User: What surface does this antibody cover on its target, immunity protein 51 of a Chitinophagaceae polymorphic toxin system?

Target: MERLSLEKETVHLDYTREGIPESVKNFRPNVFRDGDMYHCILGCDGDTAVFGSGNSIEEALLEWDHAYQDKMKK

Starting antibody: VH: EVQLVESGGGLVQPGGSLRLSCAASGFSLNIFPMHWVRQAPGKGLEWVASINANKGTTYYADSVKGRFTISADTSKNTAYLQMNSLRAEDTAVYYCARSFGPYGYGPLNGLRYWGQGTLVTVSS VL: DIQMTQSPSSLSASVGDRVTITCRASQSIGNYLAWYQQKPGKAPKLLIYSAYKLQSGVPSRFSGSRSGTDFTLTISSLQPEDFATYYCQQGDRYGYLVTFGQGTKVEIK

Backbone model:
Amino acid sequence: MERLSLEKETVHLDYTREGIPESVKNFRPNVFRDGDMYHCILGCDGDTAVFGSGNSIEEALLEWDHAYQDKMKK
Amino acid sequence: EVQLVESGGGLVQPGGSLRLSCAASGFSLNIFPMHWVRQAPGKGLEWVASINANKGTTYYADSVKGRFTISADTSKNTAYLQMNSLRAEDTAVYYCARSFGPYGYGPLNGLRYWGQGTLVTVSS
Amino acid sequence: DIQMTQSPSSLSASVGDRVTITCRASQSIGNYLAWYQQKPGKAPKLLIYSAYKLQSGVPSRFSGSRSGTDFTLTISSLQPEDFATYYCQQGDRYGYLVTFGQGTKVEIK
């Protein structure tokens, strides 16, 4: 993952907020803004990363949690 | 804000060459894969080529393999399409487009940002 | 290669009508399908991603659905600004090939 190009768009979460999934609190995936959308990603390799996106920070986190849970069902 | 600006289109004779540029701003080409999609007059959309500059991988439609080369200069945040051995059927508006998410991570959810296109006309 | 068969190729409808456009994939593509709107002289605009999800800024009258390899774009109440050509698009799981449907031209009566 290209960390320098993402730093300016990084969203810093308040993990004490209600509605933050437990998986997000535990693993603290990176969250960044991309225009009017948000991406939540854990991993450095686009082929293996867990990825969630949405029109709000909350939606991106929920989609990330869903993807994480699906990966763990194996 | 994300912008994509194509340039380099024009009139060229069959067998000729042309190089298209796609200048990107508002994101890094090293993070988001880039694509060329063309549209012949009155016709539908046809994917042409893709590049993942981070992995150094390229992909081409069968109709252009061996004739077209996609590349990127991440220091200039610009993608290119080198078109050689041009044919009349290559006449089209050429769009560059950015992938939906970083690194081309599946699911491939489409092409979220598009340029306005550049016209290539191949005619004798 | 995955073929995307889009139908109809064109349709005419009145303001307020419910419009349905379908794409069929030649093999399973999961939910990896996008829908685009294109107006004359303009670049395509992403409407729907992941088969169901509405892109930001797209009116809620647009929706997507899936049944197996059959995907549907629905406009619940057609508006004058919805006159356009619509395309479906899939990218394979590994991002090697991108395929568009042939398009559906929607004309307002």

Advisor: It covers a strand face bearing M37, H39 and F51, bordered by acidic residues. Numbering runs sequentially along each chain. All structures and effects of replacements are inferred from a model, not measured.

User: What about heavy-chain S to N at position 28, I to V at 31, P to V at 33 and F to M at 100?

Advisor: Predicted binding is improved, making this the current lead. M100 keeps phenylalanine's packing on target M37 but leaves S53. N28 and V31 graze the target's N-terminal segment, while V33 makes no lasting contact. The pose shifts, and heavy-chain K55 gains a salt bridge to target D45. No single replacement can take the credit.

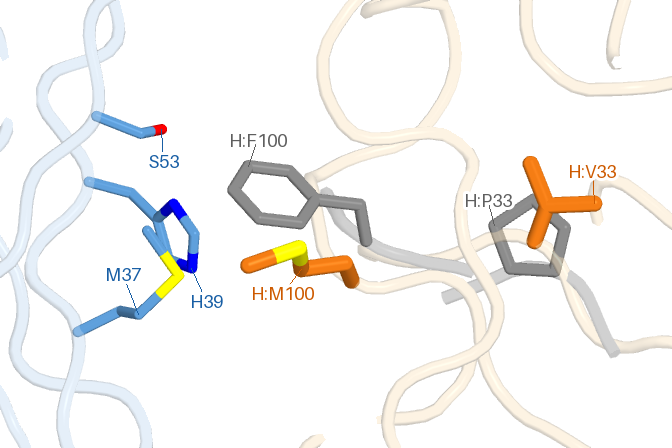
Heavy-chain F to M at 100 and P to V at 33 near target M37, H39 and S53, with old side chains gray, new ones orange and the target blue. Dashes in these pictures mark polar contacts in a single prediction; the text follows the consensus of the predictions, so the two can differ.

User: And heavy-chain N to L at position 109, with light-chain R to K at 93?

Advisor: Predicted affinity decreases, so the lead stays. Neither position contacts the target, before or after. The pose moves, however, and despite new light-chain contacts, heavy-chain K55 loses its salt bridges to target D45 and D47, a possible cause.

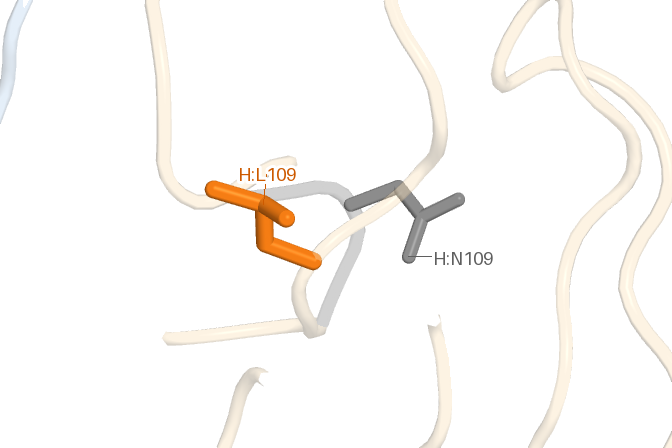
Heavy-chain N to L at 109, with the old binder overlaid on the new pose.

User: Heavy-chain P to K at position 107 and N to G at 109?

Advisor: This candidate is expected to be a stronger binder and becomes the lead. Proline made no contact, whereas K107 brushes target E63, where positive charge may help. G109 stays off the target.

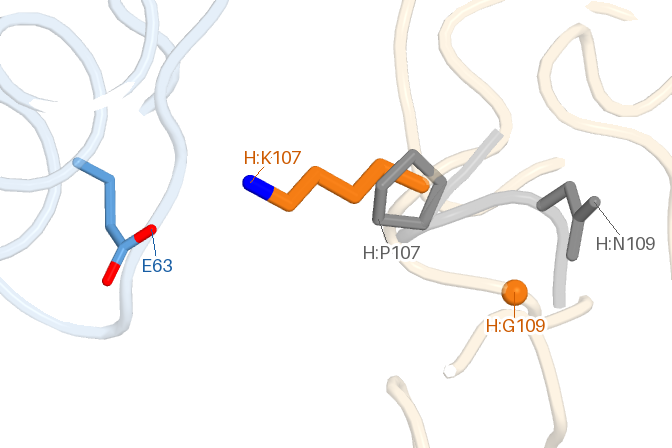
Heavy-chain P to K at 107 and N to G at 109, with target E63.

User: Heavy-chain G to L at position 101 and R to P at 112?

Advisor: Predicted affinity is far lower. Leucine packs against target H39 and F51, where glycine only grazed H39, but proline forfeits arginine's salt bridge to target D36. The antibody binds in a different pose, perhaps because both replacements restrict the CDR-H3 backbone.

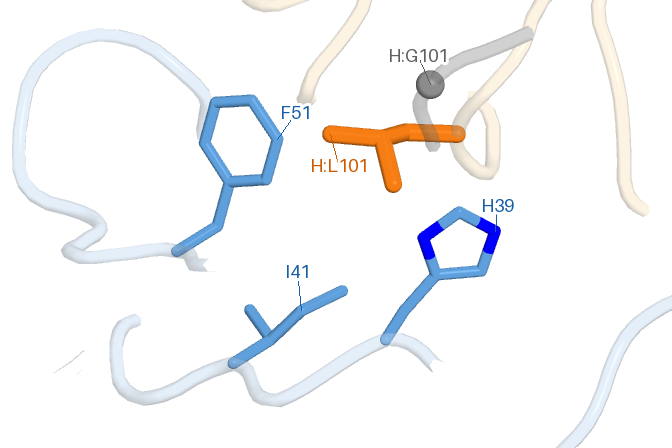
Heavy-chain G to L at 101, with target H39, I41 and F51.

User: Light-chain Y to R at position 32 and Y to H at 94?

Advisor: Predicted affinity increases, and both are carried forward. Position 32 remains out of contact, and H94 only skims target D47, which tyrosine packed against. The benefit may be indirect: in the shifted pose, heavy-chain V31 packs on target L6 and heavy-chain Y103 hydrogen-bonds to the target's S5 backbone.

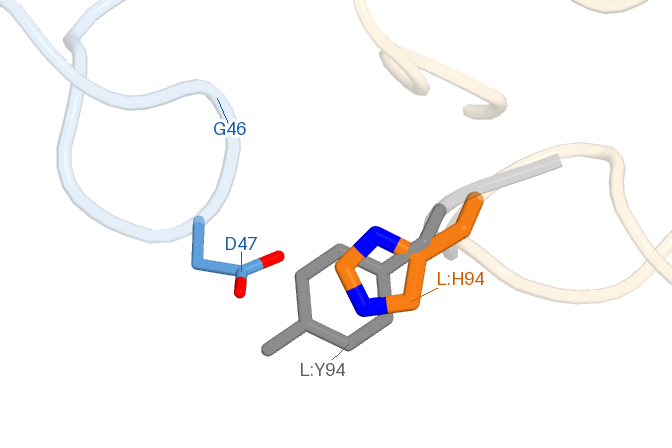
Light-chain Y to H at 94, with target G46 and D47.

User: Heavy-chain Y to H at position 103, Y to N at 105, L to V at 108 and Y to F at 113?

Advisor: By the model, this is much less likely to bind, so the lead holds. H103 gives up the target S5 bond and the packing on L4 and F51, perhaps for lack of reach. N105 retains target F51 and adds a hydrogen bond to S53, V108 stays against S53, and F113 loses a faint contact.

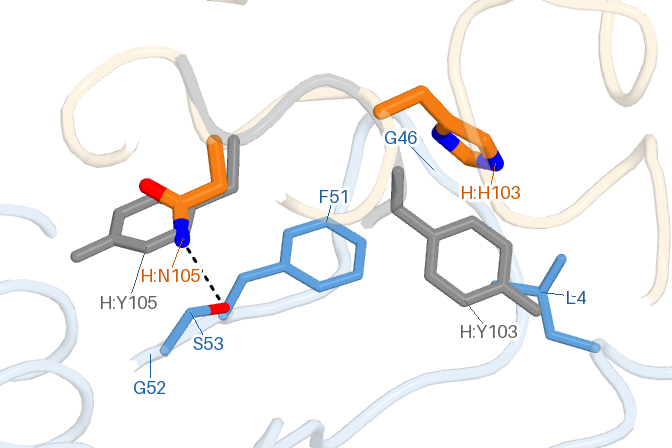
Heavy-chain Y to H at 103 and Y to N at 105, overlaid near target L4, F51 and S53.

User: Heavy-chain N to S at position 28, M to F at 100 and Y to F at 105, plus light-chain H to N at 94?

Advisor: Predicted binding is greatly reduced. Both phenylalanines touch more of the target, and N94 remains peripheral. But S28 lacks asparagine's hydrogen bond to target E7, and heavy-chain Y103 leaves target S5 and F51. Extra packing apparently fails to compensate.

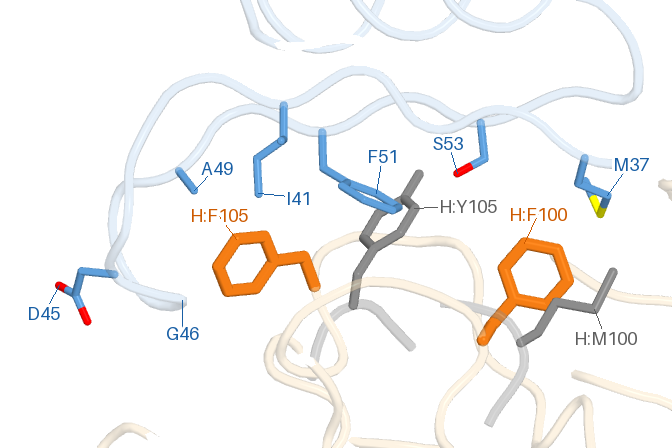
Heavy-chain Y to F at 105 and M to F at 100, with target M37, I41 and F51.

User: Heavy-chain Y to M at position 105 and light-chain Y to H at 49?

Advisor: A much weaker binder is expected. M105 still rests on target F51, but the shorter H49 loses tyrosine's packing on target M37 and hydrogen bond to N55. Light-chain K53 also parts from target E63, and heavy-chain Y103 from S5.

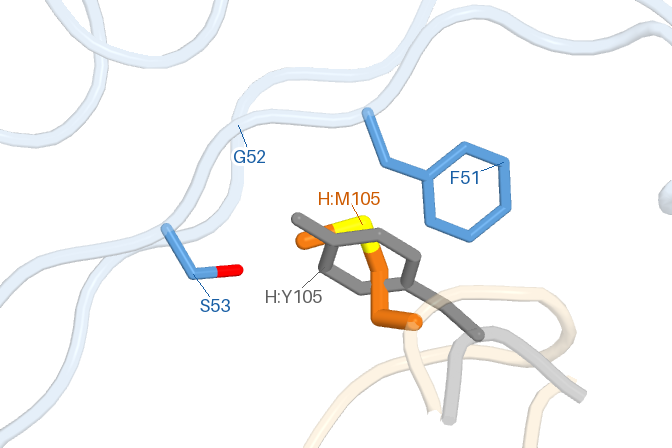
Heavy-chain Y to M at 105, with target F51, G52 and S53.

User: Heavy-chain N to S at position 28, V to I at 31, S to N at 99 and G to P at 109?

Advisor: Predicted affinity drops sharply. Positions 99 and 109 still touch nothing. S28 loses target E7, I31 loses L6 and heavy-chain Y103 loses S5, suggesting that the hold on the target's N-terminal segment matters.

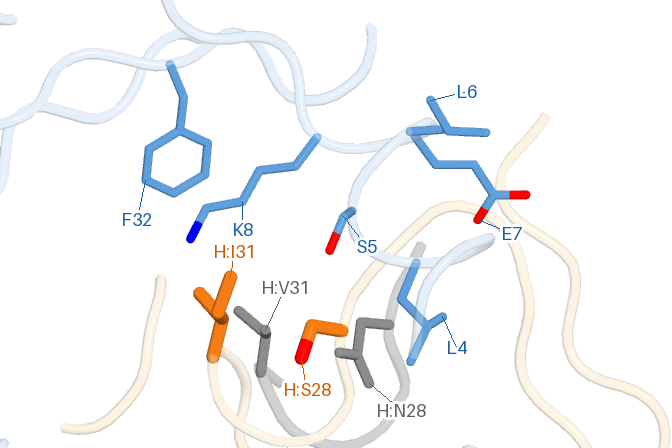
Heavy-chain V to I at 31 and N to S at 28, with target S5, L6, E7 and F32.

User: Heavy-chain F to Y at position 32 and Y to N at 103, with light-chain Y to L at 49 and S to A at 56?

Advisor: Predicted binding is heavily reduced. The hydroxyl of Y32 adds a hydrogen bond to target D34, but N103 and L49 lose everything their tyrosines touched. A56 has no hydroxyl to maintain serine's bond to target D36.

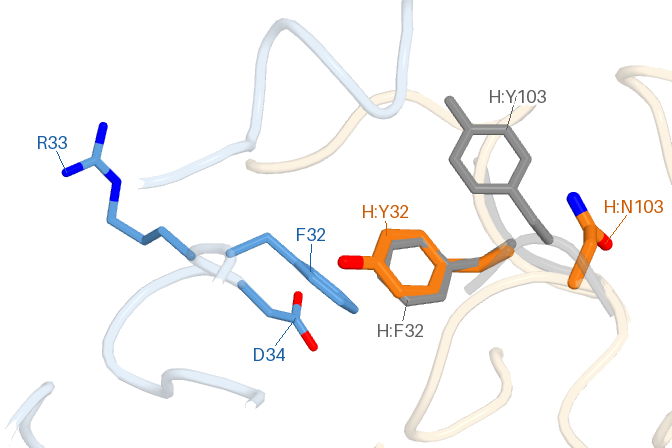
Heavy-chain F to Y at 32 and Y to N at 103, overlaid near target F32, R33 and D34.

User: Heavy-chain R to Y at position 112 and light-chain H to Y at 94?

Advisor: The model makes binding far less likely. Y112 packs on target D34 and M37 and bonds to the D36 backbone, but cannot form arginine's salt bridge. Y94 makes no lasting contact, and the heavy-chain contacts with target L6 and the S5 backbone disappear.

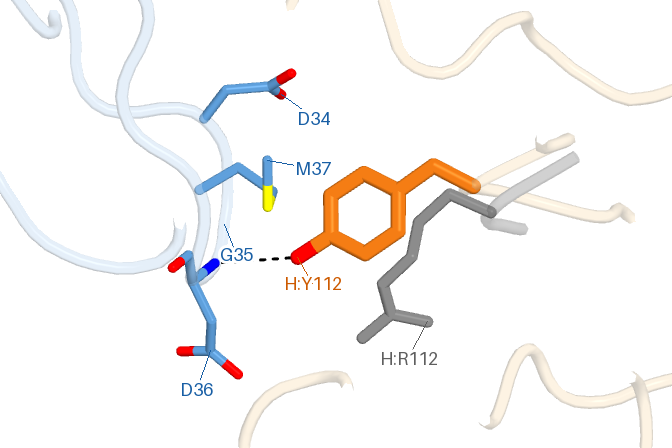
Heavy-chain R to Y at 112, with target D34, D36 and M37.

User: Heavy-chain F to K at position 32, Y to M at 103 and Y to P at 105, plus light-chain S to N at 56?

Advisor: Predicted affinity is much lower. K32 swaps packing for a salt bridge with target D34, and N56 bonds to the D36 backbone. Yet M103 loses the target S5 bond, and both it and P105 leave F51, which probably outweighs the new charge pair.

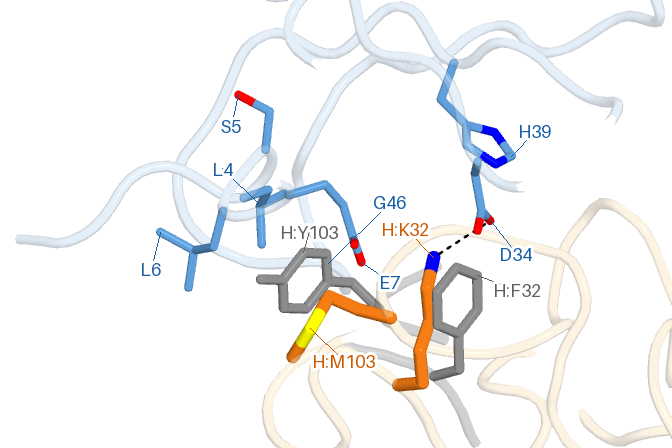
Heavy-chain Y to M at 103 and F to K at 32, with target L4, S5, D34 and G46.

User: Heavy-chain F to Y at position 32 and light-chain H to V at 94?

Advisor: Predicted affinity decreases. Y32 again adds a hydrogen bond to target D34, while V94 loses a light touch on target D47. Heavy-chain K107 gains a salt bridge to target E63, but heavy-chain R112 releases D36 and Y103 releases S5 and F51, plausibly the greater cost.

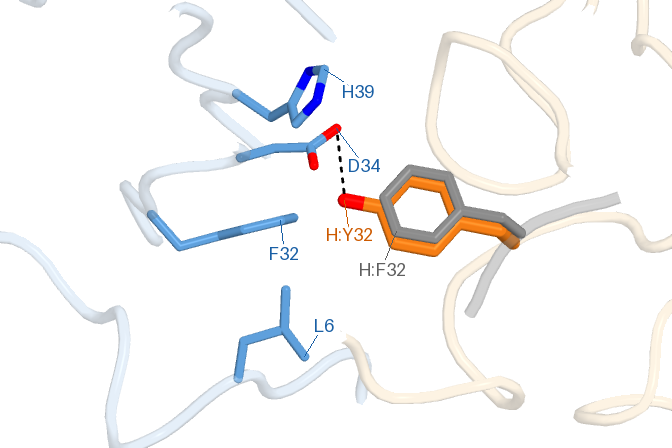
Heavy-chain F to Y at 32, with target L6, D34 and H39.

User: Heavy-chain N to T at position 28, V to A at 31 and P to G at 102, with light-chain S to A at 56?

Advisor: This is expected to bind far more weakly. The old side chains engaged target E7, L6, H39, F51 and D36. The model cannot place this candidate reliably, so its contacts are unknown.

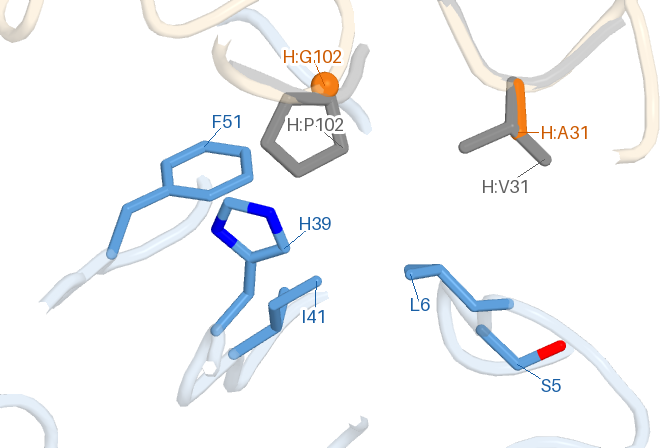
Heavy-chain P to G at 102 and V to A at 31, laid onto the earlier pose near target L6, H39 and F51.

User: Heavy-chain Y to L at position 105 and Y to S at 113?

Advisor: Predicted binding is strongly reduced. L105 keeps target F51, and S113 loses only glancing contacts, which explains little. The effect may be indirect, since heavy-chain Y103 leaves target S5 and F51, and light-chain Y49 loses its bond to N55.

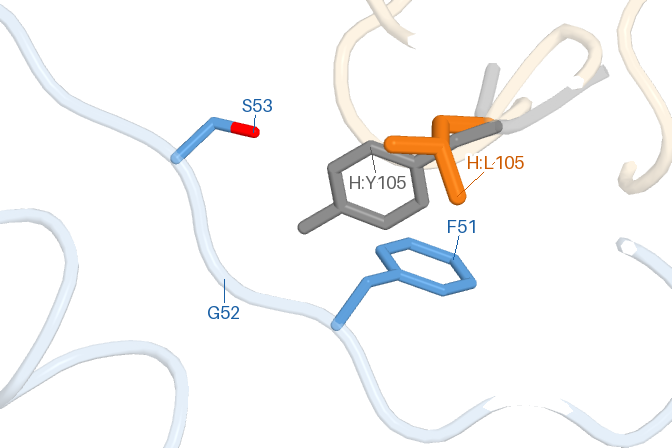
Heavy-chain Y to L at 105, with target F51, G52 and S53.

User: Heavy-chain V to Y at position 31 and P to L at 102?

Advisor: Predicted affinity falls steeply, and the lead stands. Y31 keeps target L6, and L102 adds I41 to proline's contacts with H39 and F51. The added bulk may drive the accompanying shift, which pulls heavy-chain Y103 off target L4 and S5.

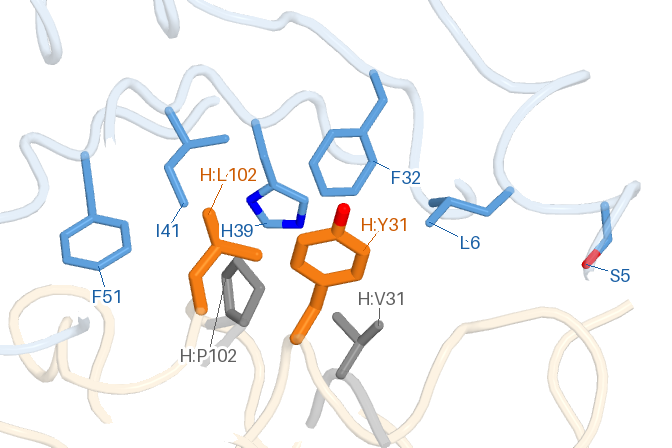
Heavy-chain P to L at 102 and V to Y at 31, with target L6, H39, I41 and F51.

User: Which design comes out best, and what does this target want?

Advisor: The best combines heavy-chain N28, V31, V33, M100, K107 and G109 with light-chain R32 and H94. Its predicted binding is greatly improved over the start, with moderate confidence in the interface.

Final antibody: VH: EVQLVESGGGLVQPGGSLRLSCAASGFNLNVFVMHWVRQAPGKGLEWVASINANKGTTYYADSVKGRFTISADTSKNTAYLQMNSLRAEDTAVYYCARSMGPYGYGKLGGLRYWGQGTLVTVSS VL: DIQMTQSPSSLSASVGDRVTITCRASQSIGNRLAWYQQKPGKAPKLLIYSAYKLQSGVPSRFSGSRSGTDFTLTISSLQPEDFATYYCQQGDRHGYLVTFGQGTKVEIK

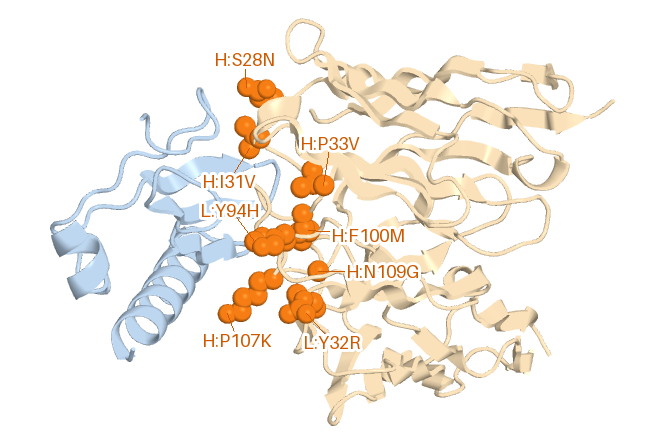
The final complex, with the target pale blue, the binder pale orange and replaced side chains as orange spheres.

The predictions favor hydrophobic cover for the strand face: heavy-chain P102, Y103 and Y105 on target F51, and heavy-chain M100 and light-chain Y49 on M37. The target's N-terminal segment suits heavy-chain N28 bonding to E7, a compact V31 against L6, and Y103 reaching the S5 backbone.

Around the acidic rim, they favor positive charges and hydrogen-bond donors: heavy-chain K55, R98 and R112 for target D47, D34 and D36, light-chain K53 for E59 and E63, and light-chain Q55 and S56 for D36.

They disfavor replacing the contacting tyrosines, removing the charge at heavy-chain 112, or adding bulk at heavy-chain 101 and 102. Because replacements come in groups, each preference is an inference, but extra contacts repeatedly fail to help when heavy-chain Y103 loses its hold.